Editing an antibody Fv against a DUF4248 domain-containing protein

The target is a DUF4248 domain-containing protein from Bacteroidaceae.

Target sequence: MINGQKEQAEQEFRLRTYKKNELAMMYFPDVSKAAASRNFRRWIRNCPPMMKELDAMGYDKNRQYLLKAEVAVIVKHLGEPF

Starting design: VH: EVQLVESGGGLVQPGGSLRLSCAASGFTISGHFMSWVRQAPGKGLEWVSVITIEGDTYYADSVKGRFTISRHNSKNTLYLQMNSLRAEDTAVYYCARQNPTRMVWGQGTTVTVSS VL: DIVMTQSPSFLSASVGDRVTITCRASQGIVNFLAWYQQKPGKAPKLLIYAANILKSGVPSRFSGSGSGTEFTLTISSLQPEDFATYYCQQQPNYYPLTFGQGTKLEIK

Folding the sequences together gives this model.
Amino acid sequence: MINGQKEQAEQEFRLRTYKKNELAMMYFPDVSKAAASRNFRRWIRNCPPMMKELDAMGYDKNRQYLLKAEVAVIVKHLGEPF
Amino acid sequence: EVQLVESGGGLVQPGGSLRLSCAASGFTISGHFMSWVRQAPGKGLEWVSVITIEGDTYYADSVKGRFTISRHNSKNTLYLQMNSLRAEDTAVYYCARQNPTRMVWGQGTTVTVSS
Amino acid sequence: DIVMTQSPSFLSASVGDRVTITCRASQGIVNFLAWYQQKPGKAPKLLIYAANILKSGVPSRFSGSGSGTEFTLTISSLQPEDFATYYCQQQPNYYPLTFGQGTKLEIK
């Protein structure tokens, strides 16, 4: 069996509203929720084109949720998390 | 199961052309950055090209103007068109799903450019 | 474009040794740095992402550190299966992506 595959393929990423820490854990699955959230915010903040798009749609850094449209922007810049 | 399978490698003379294919399964390539990375015999990894989710393309200086990355979303397949090949293009070519935390590599396909 | 420079290019070490490999970016890349292991005839395997996060299934003897322009990969107690070539790579928030030239780790 030739197997270059490392993950089971039953997962499907759905474009919807997520809690910020929920989506962060999808991008950073190998650390605690707190560490995932810190890295996720750091990556968003340090991607100027993504931040510009998020700001234009009213992104609130203090809100606990990401709206579907905000998630779409993040996925456009980072790719689907899985 | 997430998998990438490259094909289309072979022996070609300098100045020739070759098209590499990368069939993806277990995920949809249009949702991801897709890359070609090559490795000359005994040498390190060299990024060649990327196509972004929005379809923008970028190339290493060494291949710019000669290579074209593209994809066919309904076939879930990534391509690299290589023209005006040179001896220094001899390498194993890897297809990769570029992801900051979940990178996936194919097995590679060998291109040999020789007189 | 961002140039990634590794040192050393070649390292000879014994089982049980502590080894450190460094990677320097020509511009600040925050923590957008990955480390890969590659064995002969195989595709690279992701070890560490975001500079210091160990990928699931990678032994805890591997660790990463650094941010900005200076990064390190450390193997705390070298095992026989760790003899391979190691690459750093700047991650997708900056394109084009570039790799360090590699560090070949051989058994002494």
């Amino acid at each position: 069996m030739i197997n270059g595959q490392k993950e089971q393929a039953e997962q499907e990423f759905r474009l919807r509203t997520y809690k910020k820490n929920e989506l962060a854990m999808m991008y950073f699955p190998d650390v605690s929720k707190a560490a995932a959230s810190r890295n996720f915010r750091r990556w968003i903040r340090n991607c100027p084109p993504m931040m510009k798009e998020l700001d234009a749609m009213g992104y609130d850094k203090n809100r606990q949720y990401l709206l579907k449209a905000e998630v779409a922007v993040i996925v456009k810049h980072l790719g689907e998390p899985f | 199961e997430v998998q990438l399978v490259e094909s289309g490698g072979g022996l070609v003379q300098p100045g020739g052309s070759l098209r590499l294919s990368c069939a993806a399964s277990g995920f949809t390539i249009s949702g991801h950055f897709m890359s070609w990375v090559r490795q000359a015999p005994g040498k390190g990894l060299e990024w060649v090209s990327v196509i972004t989710i929005e379809g923008d393309t970028y190339y290493a200086d060494s291949v710019k103007g000669r290579f074209t990355i593209s994809r066919h979303n309904s076939k879930n397949t990534l391509y690299l068109q290589m023209n005006s090949l040179r001896a220094e293009d001899t390498a194993v070519y890897y297809c990769a799903r570029q992801n900051p935390t979940r990178m996936v590599w194919g097995q590679g396909t060998t291109v040999t450019v020789s007189s | 474009d961002i140039v990634m420079t590794q040192s050393p290019s070649f390292l000879s070490a014994s089982v049980g040794d502590r080894v450190t490999i460094t990677c320097r970016a020509s511009q600040g890349i925050v923590n957008f740095l990955a480390w890969y292991q590659q064995k002969p005839g195989k595709a690279p395997k992701l070890l560490i992402y975001a500079a210091n996060i160990l990928k699931s299934g990678v032994p805890s003897r591997f660790s990463g550190s650094g941010s900005g322009t200076e990064f390190t990969l450390t193997i705390s107690s070298l095992q026989p299966e760790d003899f391979a070539t190691y690459y750093c790579q700047q991650q997708p928030n900056y394109y084009p992506l570039t790799f360090g030239q590699g560090t070949k780790l051989e058994i002494k």

However plausible they look, all structures and binding effects here are computed predictions, not measurements.

The first design puts isoleucine in place of light Phe32 (numbering is sequential along each chain), a CDR-L1 residue that rests against target Trp43 and Asn46. Predicted affinity stands below that of the incumbent, the starting design. Isoleucine keeps Trp43 but loses Asn46, suggesting that the broad ring spans this patch better.

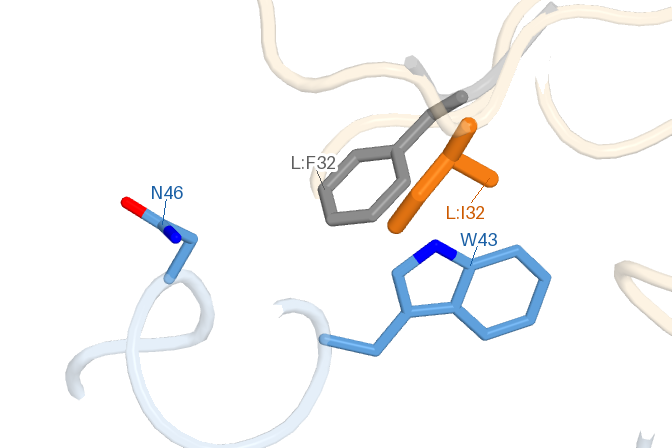
Isoleucine (orange) in place of light Phe32 (gray), with target Trp43 and Asn46 (blue). These views use one predicted model apiece and draw its polar contacts as dashes; the text counts only contacts that most of the models share.

Next comes glutamate in place of the same light Phe32. By the model's reckoning, this variant is a weaker binder than the incumbent. Glutamate touches target Trp43 and hydrogen-bonds to Asn46, but light Val30 loses Asn46, and the backbone bond between heavy Gly31 and target Glu80 disappears. A polar contact seems a poor exchange for aromatic packing, and phenylalanine stays.

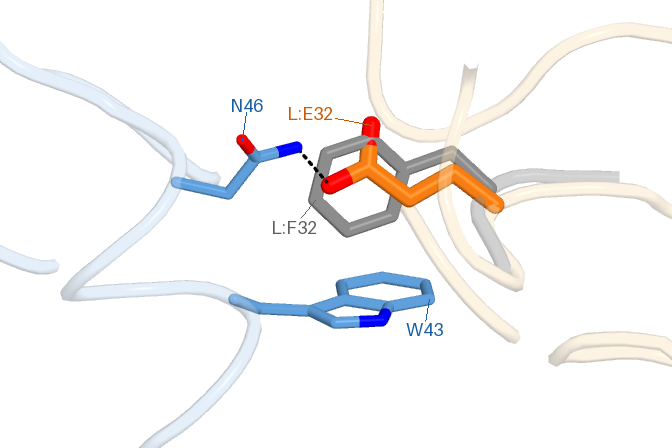
Glutamate in place of light Phe32, with target Trp43 and Asn46.

Tyrosine goes in place of light Lys55, which only grazes target Asp30 from CDR-L2. Against the target, the variant is predicted to perform on par with the incumbent. Tyrosine is just as peripheral, which probably explains the tie. Elsewhere, heavy Pro100 gains target Leu78, while light Ser56 loses its bond to Asp30. A tie leaves the incumbent unchanged.

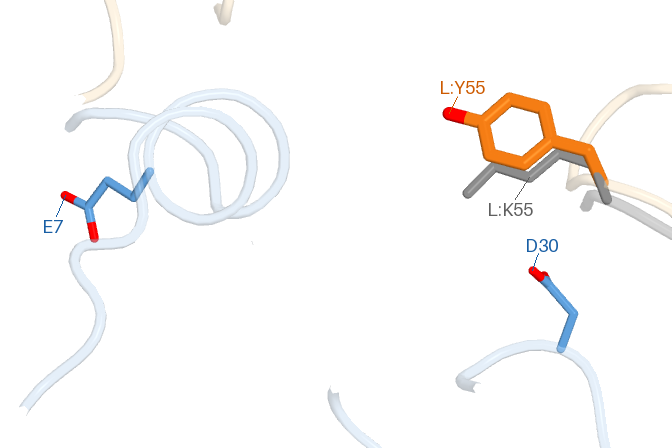
Tyrosine in place of light Lys55, with target Glu7 and Asp30.

One design combines serine in place of heavy Thr101 with alanine in place of light Asn93. The threonine, in CDR-H3, hydrogen-bonds to the backbone of target Tyr27 and lies against Tyr27 and Phe28; the asparagine, in CDR-L3, brushes target Cys47 and Leu78. Computed affinity stands level with that of the incumbent, and neither edit is kept. Serine preserves the bond without the packing, and alanine makes no lasting contact. Both edits could be neutral, or their effects could cancel.

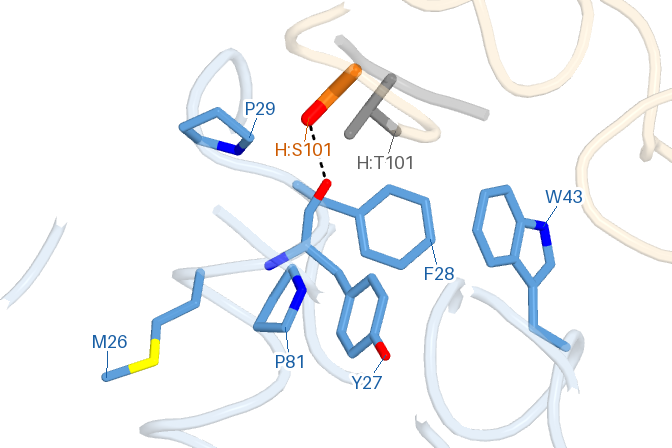
Serine in place of heavy Thr101, with target residues including Tyr27, Phe28 and Pro29.

Alanine in place of light Val30 shortens a CDR-L1 side chain that meets target Arg42 and Asn46. The model rates this variant as good a binder as the incumbent. Alanine retains only Asn46, so the contact with Arg42 from this position appears dispensable.

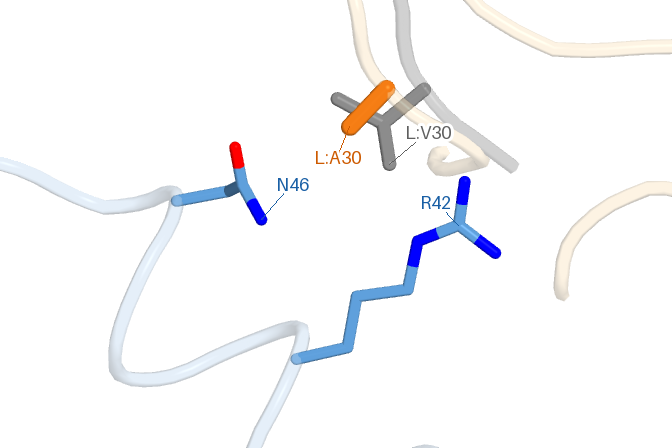
Alanine in place of light Val30, with target Arg42 and Asn46.

Asparagine goes in place of light Ser56, whose backbone hydrogen-bonds to target Asp30 from CDR-L2. The variant is expected to perform on par with the incumbent. The bond persists, presumably because a main-chain contact asks little of the side chain.

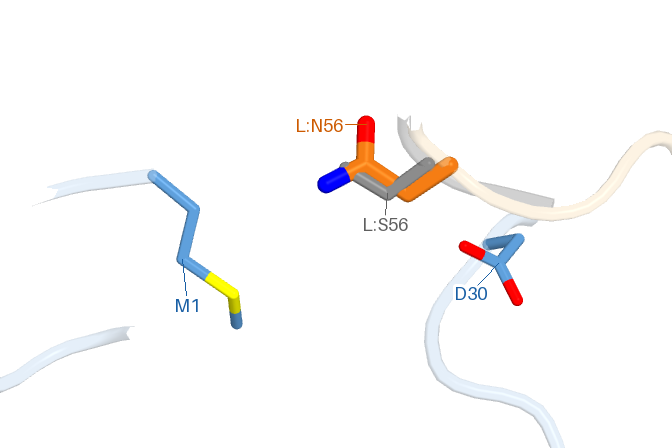
Asparagine in place of light Ser56, with target Met1 and Asp30.

Glycine goes in place of light Tyr49. This framework residue lies against target Phe28 and Asp30 and hydrogen-bonds to both the backbone and side chain of Asp30. Predicted affinity stands far below that of the incumbent. The model finds no reliable arrangement of the complex, so new contacts cannot be read. Losing the ring and hydroxyl together probably removes an anchor.

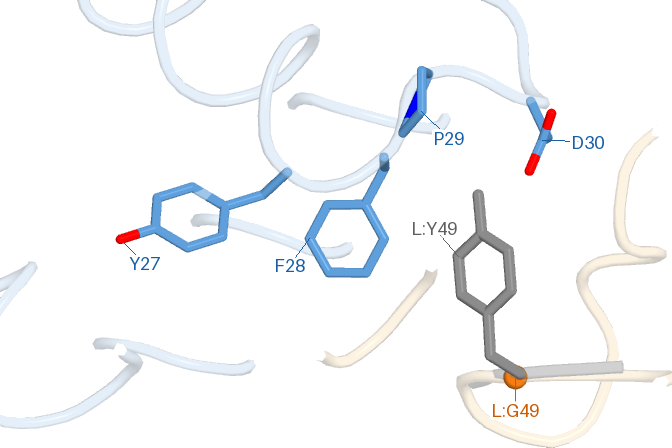
Glycine in place of light Tyr49, with target Tyr27, Phe28, Pro29 and Asp30.

Threonine in place of heavy Ile53 changes a CDR-H2 residue that sits against target Val75 and Gly79. By the model's reckoning, the variant binds as well as the incumbent. Threonine only skims target Val75 and Lys76, which suggests that close hydrophobic packing here contributes little.

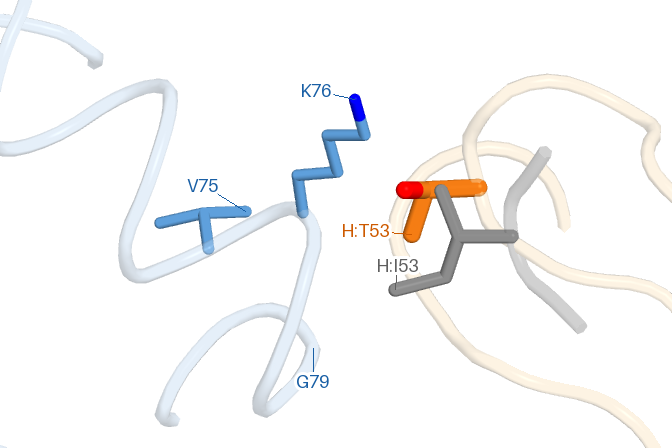
Threonine in place of heavy Ile53, with target Val75, Lys76 and Gly79.

Another design has arginine in place of light Tyr49, the partner of target Phe28 and Asp30. Against the target, it is predicted to perform far worse than the incumbent. Again no trustworthy complex emerges. Arginine could in principle pair with the aspartate, but length and positive charge apparently cannot replace the fit of the tyrosine, which stays.

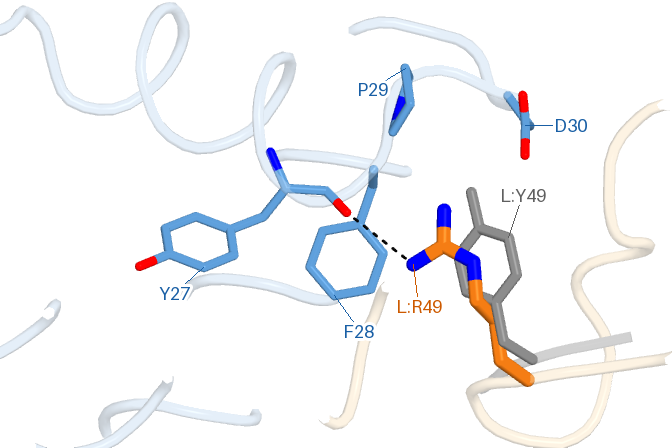
Arginine in place of light Tyr49, with target Tyr27, Phe28, Pro29 and Asp30.

Leucine goes in place of light Tyr95, a CDR-L3 residue with no persistent target contact. Modelled affinity stands above that of the incumbent, and the edit is carried forward. Leucine makes no lasting contact either, but neighbouring light Tyr94 now hydrogen-bonds to the backbone of target Asn46 and meets Pro48 and Pro49, while heavy Ile53 loses target Gly79. The benefit is probably indirect, with leucine letting the loop present its neighbour differently.

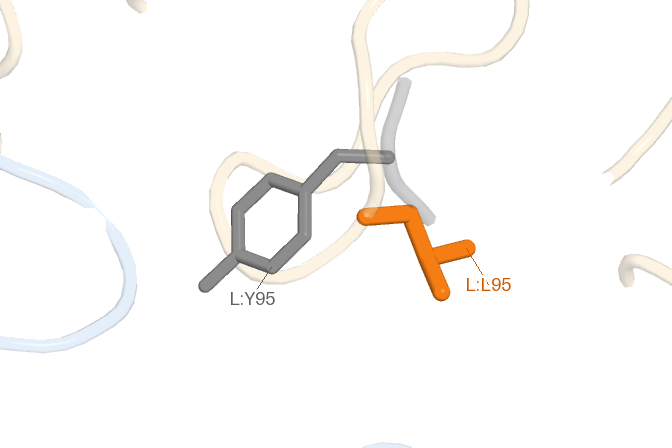
Leucine in place of light Tyr95, with no target residue near enough to draw.

Serine in place of heavy Thr101 now comes alone. In the incumbent, the threonine bonds to the backbone of target Tyr27 and touches Tyr27, Phe28 and Trp43. By the model's reckoning, the variant is a stronger binder, and it becomes the incumbent. Serine keeps the bond and meets target Pro29. Heavy Pro100 gains target Tyr27, and heavy Asn99 gains a bond to the backbone of target Pro81, although light Ile53 loses target Phe28. Dropping a methyl group may let CDR-H3 settle more closely. The earlier tie could reflect either the accompanying light Ala93 or the absence of light Leu95.

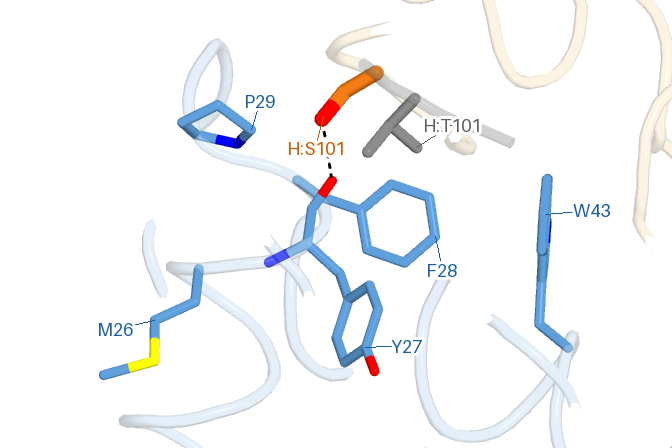
Serine in place of heavy Thr101, with target Met26, Tyr27, Phe28, Pro29 and Trp43.

Tyrosine in place of light Ser56 revisits the residue whose backbone bonds to target Asp30. Predicted performance is on par with the incumbent, so serine remains. The bond survives as it did with asparagine, again suggesting that the side chain matters little.

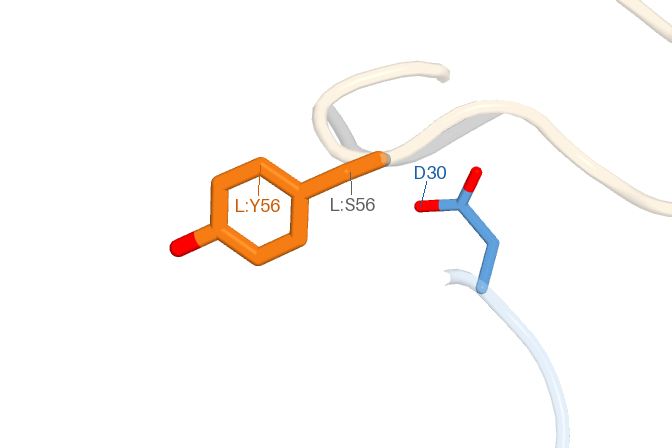
Tyrosine in place of light Ser56, with target Asp30.

Aspartate goes in place of light Asn93, which by now rests against target Leu78 and hydrogen-bonds to its backbone. Computed affinity stands below that of the incumbent. Aspartate holds no stable contact, and light Tyr94 loses target Pro48. A likely reason is that the amide can donate a hydrogen bond to a backbone carbonyl, whereas a carboxylate cannot.

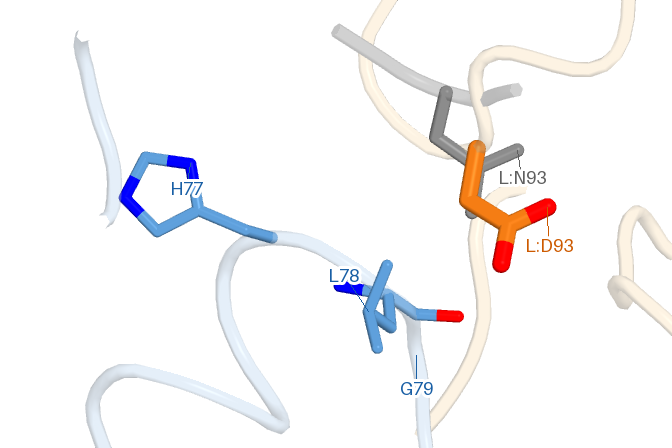
Aspartate in place of light Asn93, with target His77, Leu78 and Gly79.

Leucine in place of light Phe32 comes with serine in place of light Asn93. The ring touches target Trp43 and Asn46, and the asparagine engages target Leu78. The model makes this variant a weaker binder than the incumbent, and both edits are dropped. Leucine keeps only Trp43, and serine just reaches target Cys47. Light Asn31 also loses its contact with target Arg42 and its bond to Trp43. This agrees with the single edits at both positions, but the cost cannot be assigned to either.

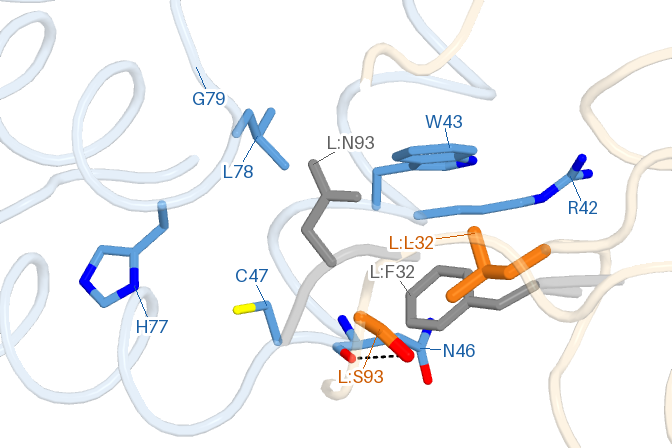
Leucine in place of light Phe32 and serine in place of light Asn93, with target residues including Trp43, Asn46, Cys47 and Leu78.

In CDR-H2, valine goes in place of heavy Ile53 and asparagine in place of heavy Glu54. The isoleucine currently touches target Lys76 and Gly79, and the glutamate forms a salt bridge with Lys76. Against the target, the variant is predicted to perform better than the incumbent, and both edits are kept. Both new residues lie against Lys76, without the salt bridge. Elsewhere, heavy Arg97 forms a salt bridge with target Glu10, which heavy Val2 also meets, while light Tyr94 loses target Pro48. A shift in how the proteins sit together may explain the gain, but neither edit can be credited alone.

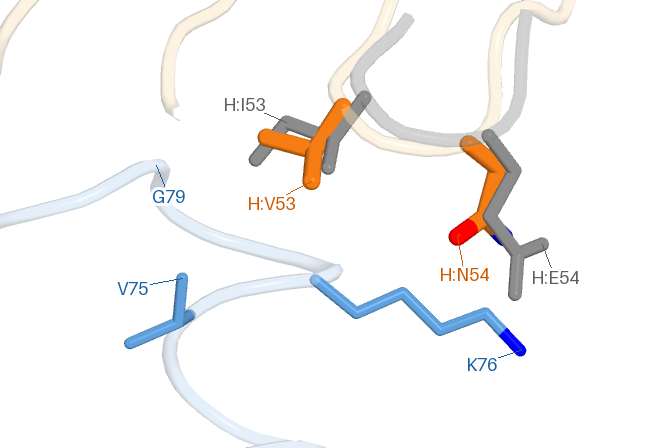
Valine in place of heavy Ile53 and asparagine in place of heavy Glu54, with target Val75, Lys76 and Gly79.

Arginine goes in place of light Leu97, a CDR-L3 residue without sustained target contact. Predicted affinity stands level with that of the incumbent, so leucine stays. Arginine finds no partner on the target either, which probably explains the tie.

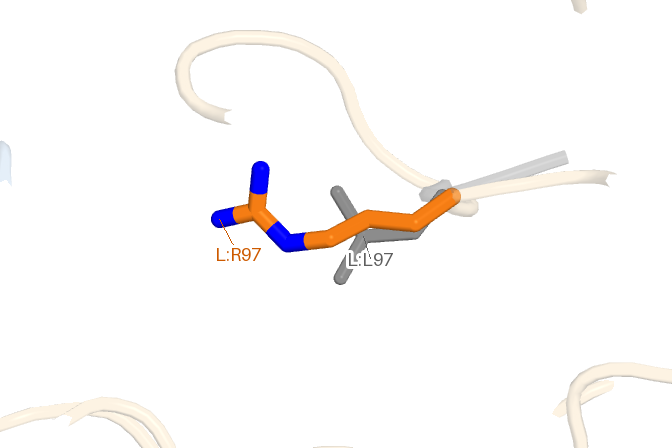
Arginine in place of light Leu97, with no target residue near enough to draw.

The best design overall carries light Leu95 and heavy Val53, Asn54 and Ser101. It is predicted to bind far better than the starting design, and its interface is modelled with confidence.

Final design: VH: EVQLVESGGGLVQPGGSLRLSCAASGFTISGHFMSWVRQAPGKGLEWVSVITVNGDTYYADSVKGRFTISRHNSKNTLYLQMNSLRAEDTAVYYCARQNPSRMVWGQGTTVTVSS VL: DIVMTQSPSFLSASVGDRVTITCRASQGIVNFLAWYQQKPGKAPKLLIYAANILKSGVPSRFSGSGSGTEFTLTISSLQPEDFATYYCQQQPNYLPLTFGQGTKLEIK

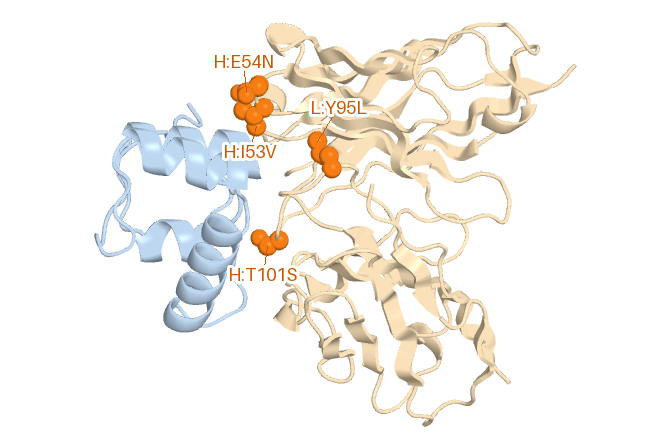
The whole final complex, with the target pale blue, the binder pale orange and the side chains that differ from the start as orange spheres.

The predictions favor a binder that keeps its aromatic anchors: tyrosine at light 49 against target Phe28 and Asp30, and phenylalanine at light 32 across target Trp43 and Asn46. They also favor asparagine at light 93, which ends up beside target Cys47. CDR-H3 supplies hydrogen bonds to the target backbone, from heavy Asn99 to Glu80 and Pro81, heavy Ser101 to Tyr27, and heavy Arg102 to Met26 and Pro81, though of these only position 101 is tested.

Around that core, the predicted gains come with smaller side chains: leucine at light 95, serine at heavy 101, and valine with asparagine at heavy 53 and 54 as a pair. Each gain coincides with new contacts made by other residues. Light 30, 55, 56 and 97 tolerate the edits tried without benefit. The predictions argue against aliphatic or acidic replacements at light 32, a negative charge at light 93 and, most strongly, giving up light Tyr49.